Q: How does a small protein grip a site that combines greasy helix faces with loops rich in arginine and lysine? The target is a bacterial protein of the deazaflavin-dependent nitroreductase family, and the design is a 64-residue minibinder.

Target: MATSTHVKKPGWFTVNVFNRTVAWLTRRGLSVWGSRVLAVRGRKSGQWRTTPVNLLTVDGEQYLVAPRGHVQWTHNMRAAGGGELHLGKHVDVFTATEVADDDKVPLLRAYLKRWKAEVGVFFNGVGPDSPDTDLRRIAPDHPVFRITITN

Starting binder: DDGDGGLLALARAQFAVFKPEYERVMRELAKRPPDDDDEDDEDEDAYARALQLMHVFMAVLSAA

Modelled complex:
């Protein structure tokens, strides 16, 4: 039997704690604000894997950022070269190119400016007002993909 | 349903409870490195669920 030492269950994060709010939003057809559901093929299983992401737009170009770092969806993205972004029933199919560390500073700054309240804790005290040198230092820990909608 | 004002009040009360626990969960996850070897990752699942709930609250509360 393989070990299951990775199980983590935040006590109040049960579906039941917020079911009334979620049910209300579902009845109204409200899409989640500012986010998409990312779907990428699993590199080992071949099955679609989904995760919420915040879609960043800078100068007309679109990007995905991984605040936790090199996580499973980033590995799957590298293997697949693209995926899907879902907003409600709408689906955008995209291809992806990973952004080089040296090009990440303005993207990470813009990302933190918009979403530091949600995910800033993963950036080791670096924020949207931090010097470029601080953003450059953390850039290798935070994958960024430029995406291009193809459908 | 005449509960829209009541739903907002409930959402605000639930958010007051949720927000500090969201911050605690995210702080704990920030101490844990991502797991490269396991396509199924309980920490990433916890992250995704917490973020999804935060997005729901932000959508509801910003619409008010």
């Amino acid at each position: 039997m393989a070990t299951s030492t990775h199980v983590k269950k935040p006590g109040w994060f049960t579906v039941n704690v917020f079911n009334r709010t979620v049910a209300w939003l579902t009845r109204r057809g409200l899409s989640v604000w500012g986010s998409r559901v990312l779907a990428v093929r699993g590199r080992k299983s071949g099955q679609w894997r989904t995760t919420p992401v915040n879609l960043l737009t800078v100068d007309g170009e679109q990007y995905l950022v991984a605040p936790r770092g090199h996580v499973q969806w980033t590995h799957n993205m590298r293997a697949a070269g693209g995926g899907e972004l879902h907003l409600g029933k709408h689906v955008d199919v995209f291809t992806a190119t990973e952004v080089a560390d040296d090009d990440k500073v303005p993207l990470l700054r813009a990302y933190l400016k918009r979403w530091k309240a949600e995910v800033g804790v993963f950036f080791n005290g670096v924020g949207p007002d931090s010097p470029d040198t601080d953003l450059r230092r953390i850039a290798p820990d935070h994958p960024v993909f430029r995406i291009t909608i193809t459908n | 349903d005449d509960g829209d004002g009541g739903l907002l009040a409930l959402a605000r009360a639930q958010f007051a409870v949720f927000k500090p626990e969201y911050e605690r969960v995210m702080r704990e996850l920030a101490k844990r490195p991502p797991d490269d070897d396991d396509e199924d990752d309980e920490d990433e699942d916890a992250y995704a669920r917490a973020l999804q709930l935060m997005h729901v609250f932000m959508a509801v509360l910003s619409a008010a």

A: The binder offers two helices joined by an acidic loop, pairing nonpolar surface with negative charge. Every structure and outcome here reflects a computed view of the interface, not a laboratory measurement.

Q: Round 1 makes E21->R/V25->Y/R49->W in the binder's helices. What happens?

A: Originally, E21 touches target W12, V25 meets target P10 and F13, and binder R49 meets target V15. The result is a large predicted loss. The variant cannot be placed reliably; the bulky aromatics may crowd the interface, but no substitution is isolated.

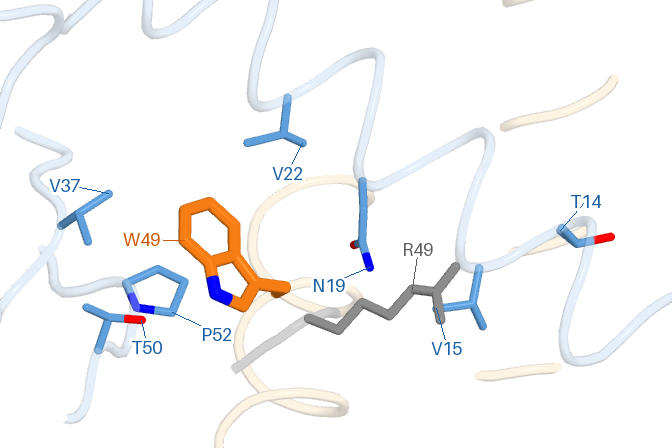
Binder R49->W near target V15, N19 and P52, with the old side chain gray, the new one orange and target residues blue. Only one of the repeated predictions is pictured each time, with dashes for its possible hydrogen bonds; a bond that most other predictions lack is treated as absent in the text.

Q: What about P34->I/D35->A, in the binder's loop?

A: P34 rests on target G69, H70 and V71, while the backbone of D35 hydrogen-bonds to target Q72. The pair is predicted to improve binding and becomes the current lead. I34 covers target R68, G69 and V71, and A35 keeps the backbone bond, which needs no acidic side chain. Isoleucine may fit this surface better, though either substitution could be responsible.

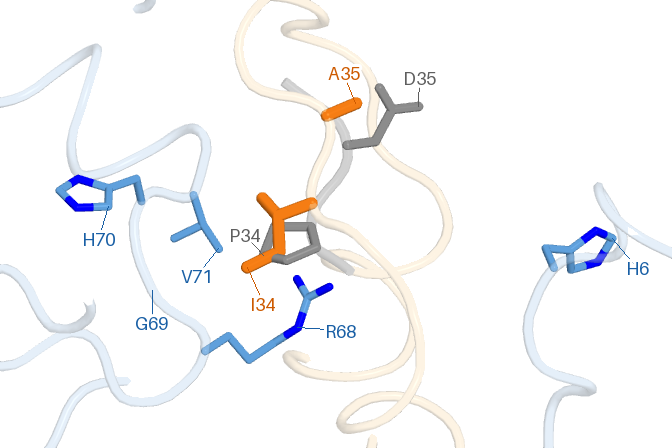
Binder P34->I/D35->A beside target R68, G69, H70 and V71.

Q: How does R24->A/L29->I/V60->E fare?

A: In the first helix, R24 grazes target K8 and P10, and L29 contacts target V7 and F122. In the second, V60 meets target L25. The trio is predicted to impair binding greatly. No dependable arrangement emerges, although placing a charge against leucine is one plausible cost.

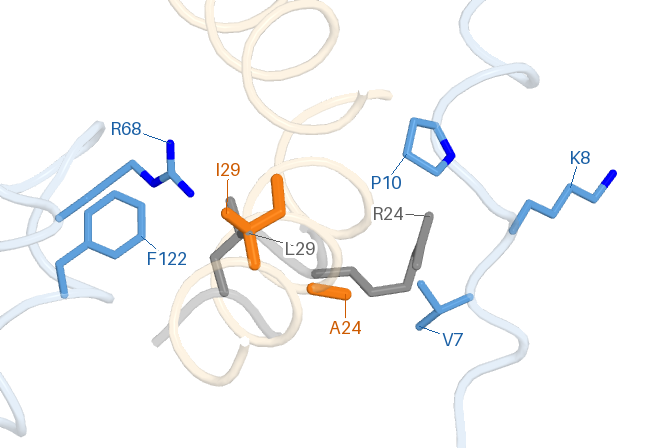
Binder R24->A/L29->I with target V7, K8, P10 and F122.

Q: And M58->L alone?

A: M58, in the second helix, lies against target W33. Predicted binding is essentially unchanged, so methionine stays. L58 only brushes target E118, while binder A59 picks up target L25, perhaps compensating.

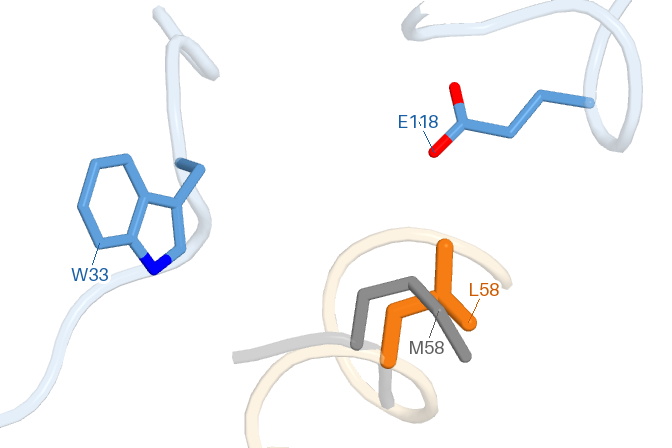
Binder M58->L near target W33 and E118.

Q: What comes of R27->P/R49->K in round 5?

A: R27 skims target V121, and binder R49 touches target F13 near the similarly charged target K9. A large predicted loss follows. P27 touches target V121 and K49 retains target F13, but the binder shifts, and its L29 and A30 leave target F122 and V121, respectively. Proline, lacking a backbone NH, may distort the first helix.

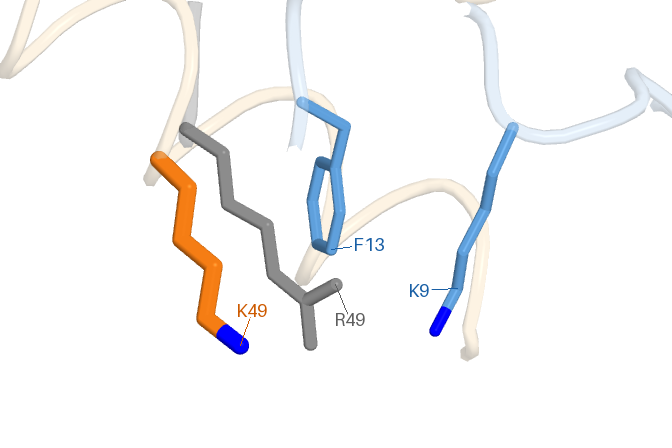
Binder R49->K beside target K9 and F13.

Q: What does S62->L do?

A: S62, near the second helix's end, has only glancing contact with target V32. Leucine brings a predicted gain and joins the current lead. It lies against target W33, and binder A59 reaches target T26. A larger nonpolar side chain probably covers the tryptophan ring better.

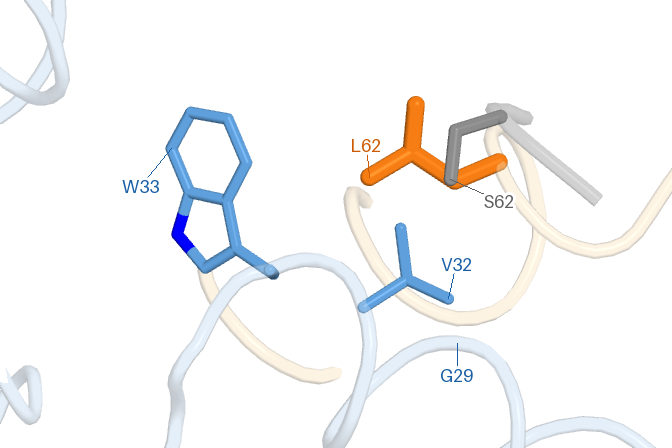
Binder S62->L with target G29, V32 and W33.

Q: How about Q14->A/E44->D/Y47->L?

A: Q14, in the first helix, has no consistent partner. In the second, E44 forms a salt bridge with target R68 and touches target V71, while Y47 lies against target R68 and F122. This is a large predicted loss, leaving the binder's position uncertain. Shorter side chains at 44 and 47 may fail to reach those partners.

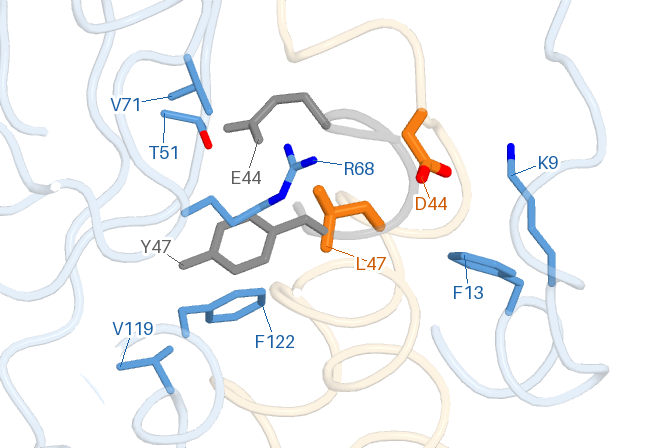
Binder E44->D/Y47->L, overlaid on the earlier design's pose, with target R68, V71 and F122.

Q: Round 8 tries R24->P/V25->Y/V60->F. With what result?

A: In the current lead, R24 and V25 make no lasting contact, and V60 just reaches target T26. The set is predicted to impair binding severely. Y25 meets target V7 and P10, and F60 meets target W24 and L25, yet the binder moves and its H55 loses a hydrogen bond to target S35. Either the helical proline or the added bulk could explain this.

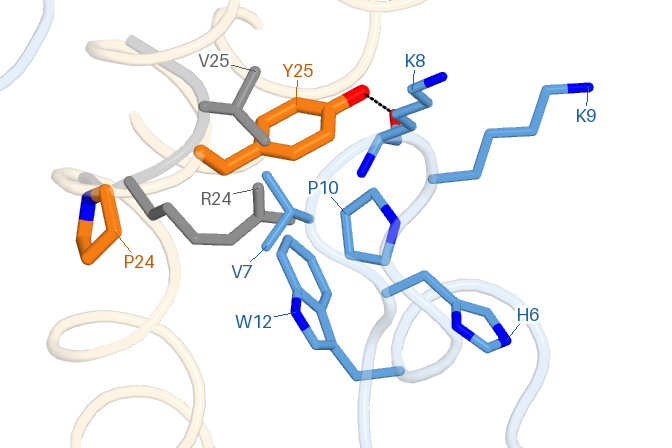
Binder R24->P/V25->Y near target V7, P10 and W12.

Q: What follows from E39->W/D43->Q/Y47->E?

A: Loop residue E39 touches target K44, bonds to the backbone of target S45 and pairs with target R49. D43 grazes target R68, and Y47 contacts target R68 and F122. The predicted loss is large. W39 merely rests on target S45, Q43 remains peripheral, and E47 gains a salt bridge to target R68 but gives up target F122. The new charge pair apparently cannot replace what is removed.

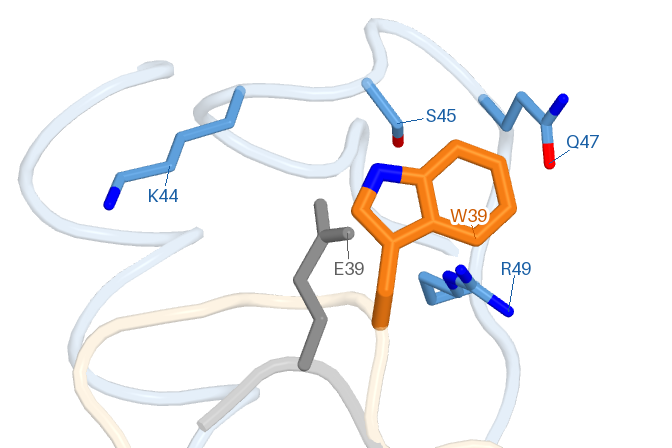
Binder E39->W beside target K44, S45 and R49.

Q: And A46->V?

A: A46 sits in the second helix without a regular target partner. Valine is predicted to impair binding. It reaches target K9 and F13, but binder H55 loses its contact with target W33 and its bond to target S35. Valine branches close to the backbone, which may suit this helix poorly.

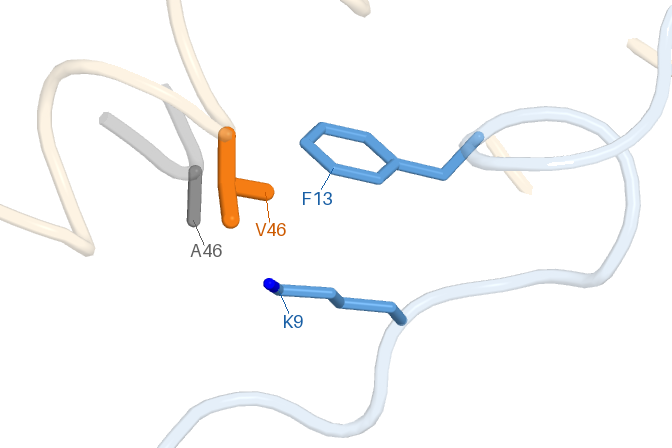
Binder A46->V with target K9 and F13.

Q: Round 11, I34->P/L62->S, restores two starting residues. How does it compare?

A: I34 contacts target R68 and V71, and L62 contacts target W33. Reverting gives a predicted loss, so both stay. P34 touches target H70 and V71 but misses target R68. S62 still reaches target W33, suggesting that the kind of contact matters more than its presence.

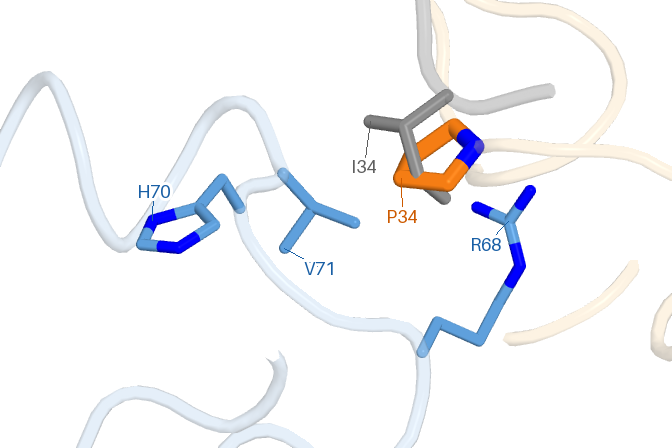
Binder I34->P near target R68, H70 and V71.

Q: What about E39->Y/A50->Y/F57->M?

A: E39 engages target K44, S45 and R49, whereas A50 and F57, in the second helix, have no persistent partners. Together the substitutions cause a large predicted loss. No trustworthy placement remains to inspect, though removing the glutamate's salt bridge is a reasonable suspect.

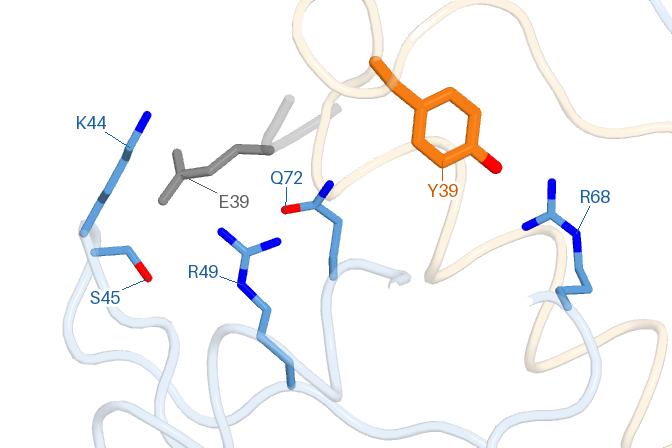
Binder E39->Y, overlaid on the earlier design's pose, with target K44, S45 and R49.

Q: And E28->R/E39->M/L62->Q?

A: E28, in the first helix, holds nothing consistently; E39 has those same partners, and L62 covers target W33. This too is predicted to impair binding greatly, and the complex is unresolved. Losing the charge at 39 may again matter, but that change never occurs alone.

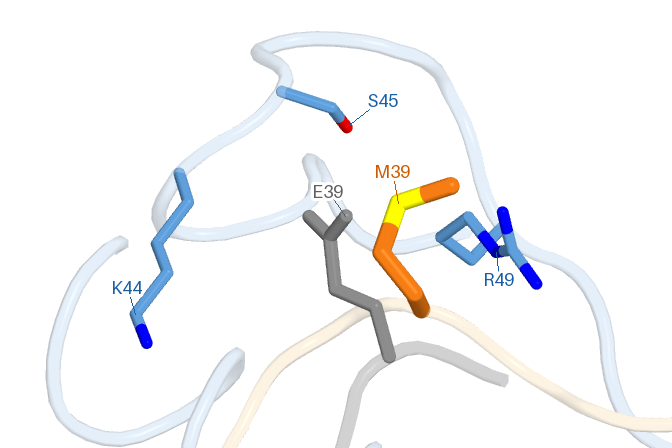
Binder E39->M beside target K44, S45 and R49.

Q: What does D45->E do in round 14?

A: D45, in the second helix, makes no stable target contact. The prediction stays about level, and the substitution is not kept. E45 also finds no partner, so preserving the charge probably changes little, although binder E44 trades its salt bridge with target R68 for contact with target Q72.

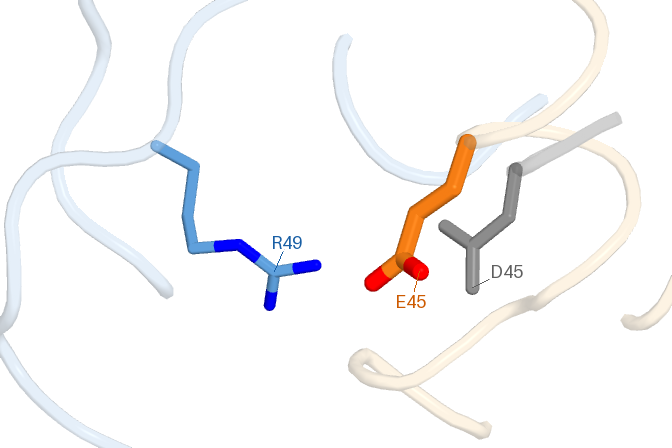
Binder D45->E with target R49.

Q: How does L53->W fare?

A: L53, further along that helix, has no regular partner in the current lead. There is no clear predicted gain or loss, and leucine stays. W53 meets target W12 and V15, but binder E39 loses its bond to the backbone of target S45, and binder E44 its bridge to target R68. These effects may cancel.

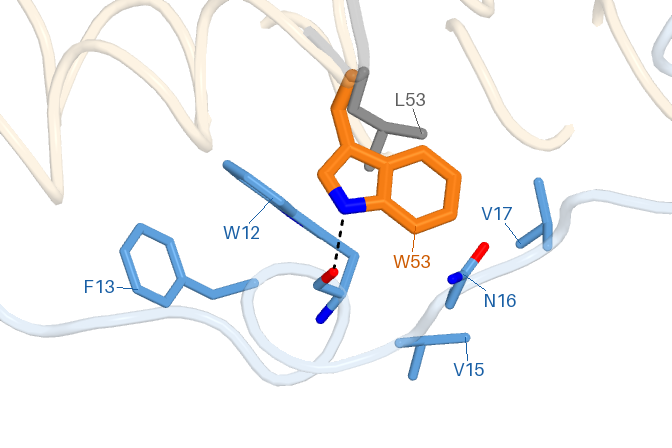
Binder L53->W near target W12, F13 and V15.

Q: What happens with A30->M/M54->N/F57->L?

A: A30, in the first helix, nestles against target V121 and F122. M54 touches target E118, and F57 has no firm contact. The outcome is a large predicted loss, with no credible bound arrangement. Methionine might overfill alanine's space, but the contacts cannot settle the cause.

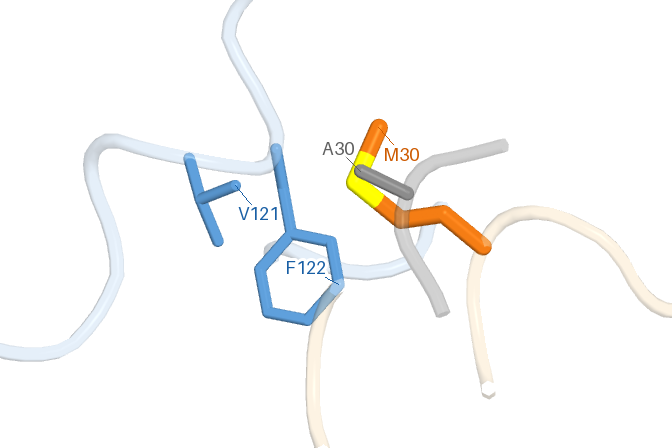
Binder A30->M beside target V121 and F122.

Q: And E21->R/D45->E/A46->L?

A: None of these helix residues consistently touches the target in the current lead. The combination is predicted to improve binding and is carried forward. The new side chains also lack regular partners, so direct contacts do not explain it. Elsewhere, binder D36 and E39 gain hydrogen bonds to target H75 and S45, respectively, while binder E44 loses its bridge to target R68. An indirect adjustment of the loop is possible.

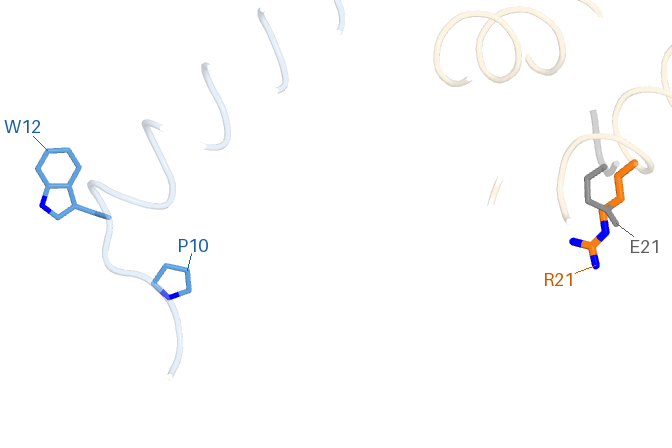
Binder E21->R near target P10 and W12.

Q: What does H55->Q do?

A: H55, in the second helix, lies against target W33 and S35 and hydrogen-bonds to target S35, N54 and E118. Glutamine produces a large predicted loss. It still touches target S35 but bonds only to target N54, and the binder shifts. Histidine's ring probably holds its polar atoms in a geometry that flexible glutamine cannot reproduce.

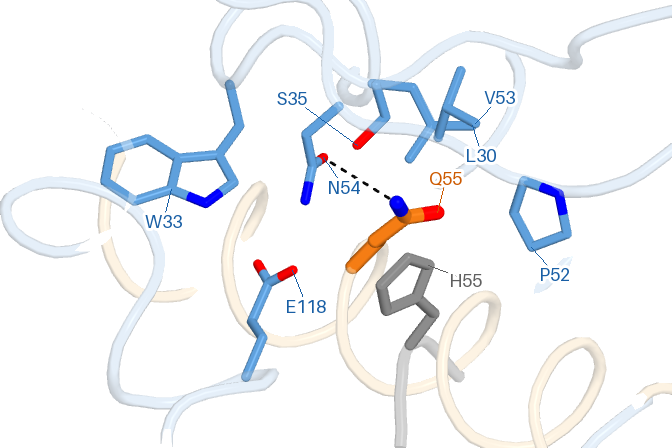
Binder H55->Q with target W33, S35, N54 and E118.

Q: Which design is best overall?

A: The lead from round 17, carrying E21->R/P34->I/D35->A/D45->E/A46->L/S62->L. It shows a large predicted gain over the start, with a confidently modelled interface.

Final binder: DDGDGGLLALARAQFAVFKPRYERVMRELAKRPIADDDEDDEDEELYARALQLMHVFMAVLLAA

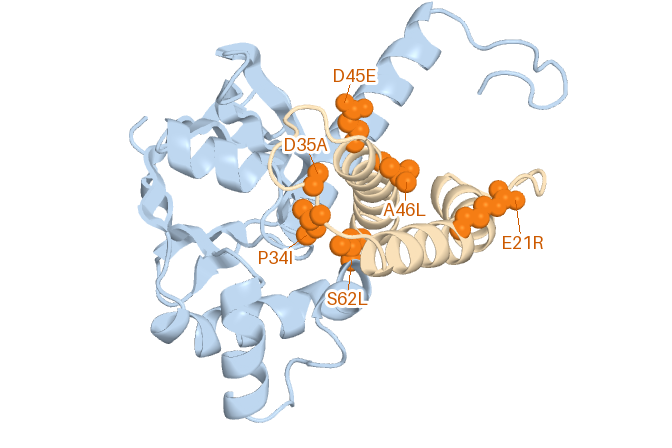
The whole final complex, with the target pale blue, the binder pale orange and side chains that differ from the start as orange spheres.

Q: So what does this target want from a binder?

A: The predictions favor histidine at binder position 55, bonding to target S35, N54 and E118, and leucine at 62 against target W33. Single substitutions support both.

With less certainty, contacts and grouped substitutions favor an acidic binder loop, with D37 facing target R43 and K44, and E39 and D40 facing target R49. They also favor binder I34 with A35 along the target's R68 to Q72 stretch, an aromatic Y47 against target R68 and F122, and nonpolar M26, L29 and a small A30 around target F122.

The predictions disfavor valine at binder position 46, along with combinations that put proline in the first helix or remove the charge at 39. Extra nonpolar contacts bring no predicted gain when the hydrogen bonds of binder H55 or E39 are lost in exchange.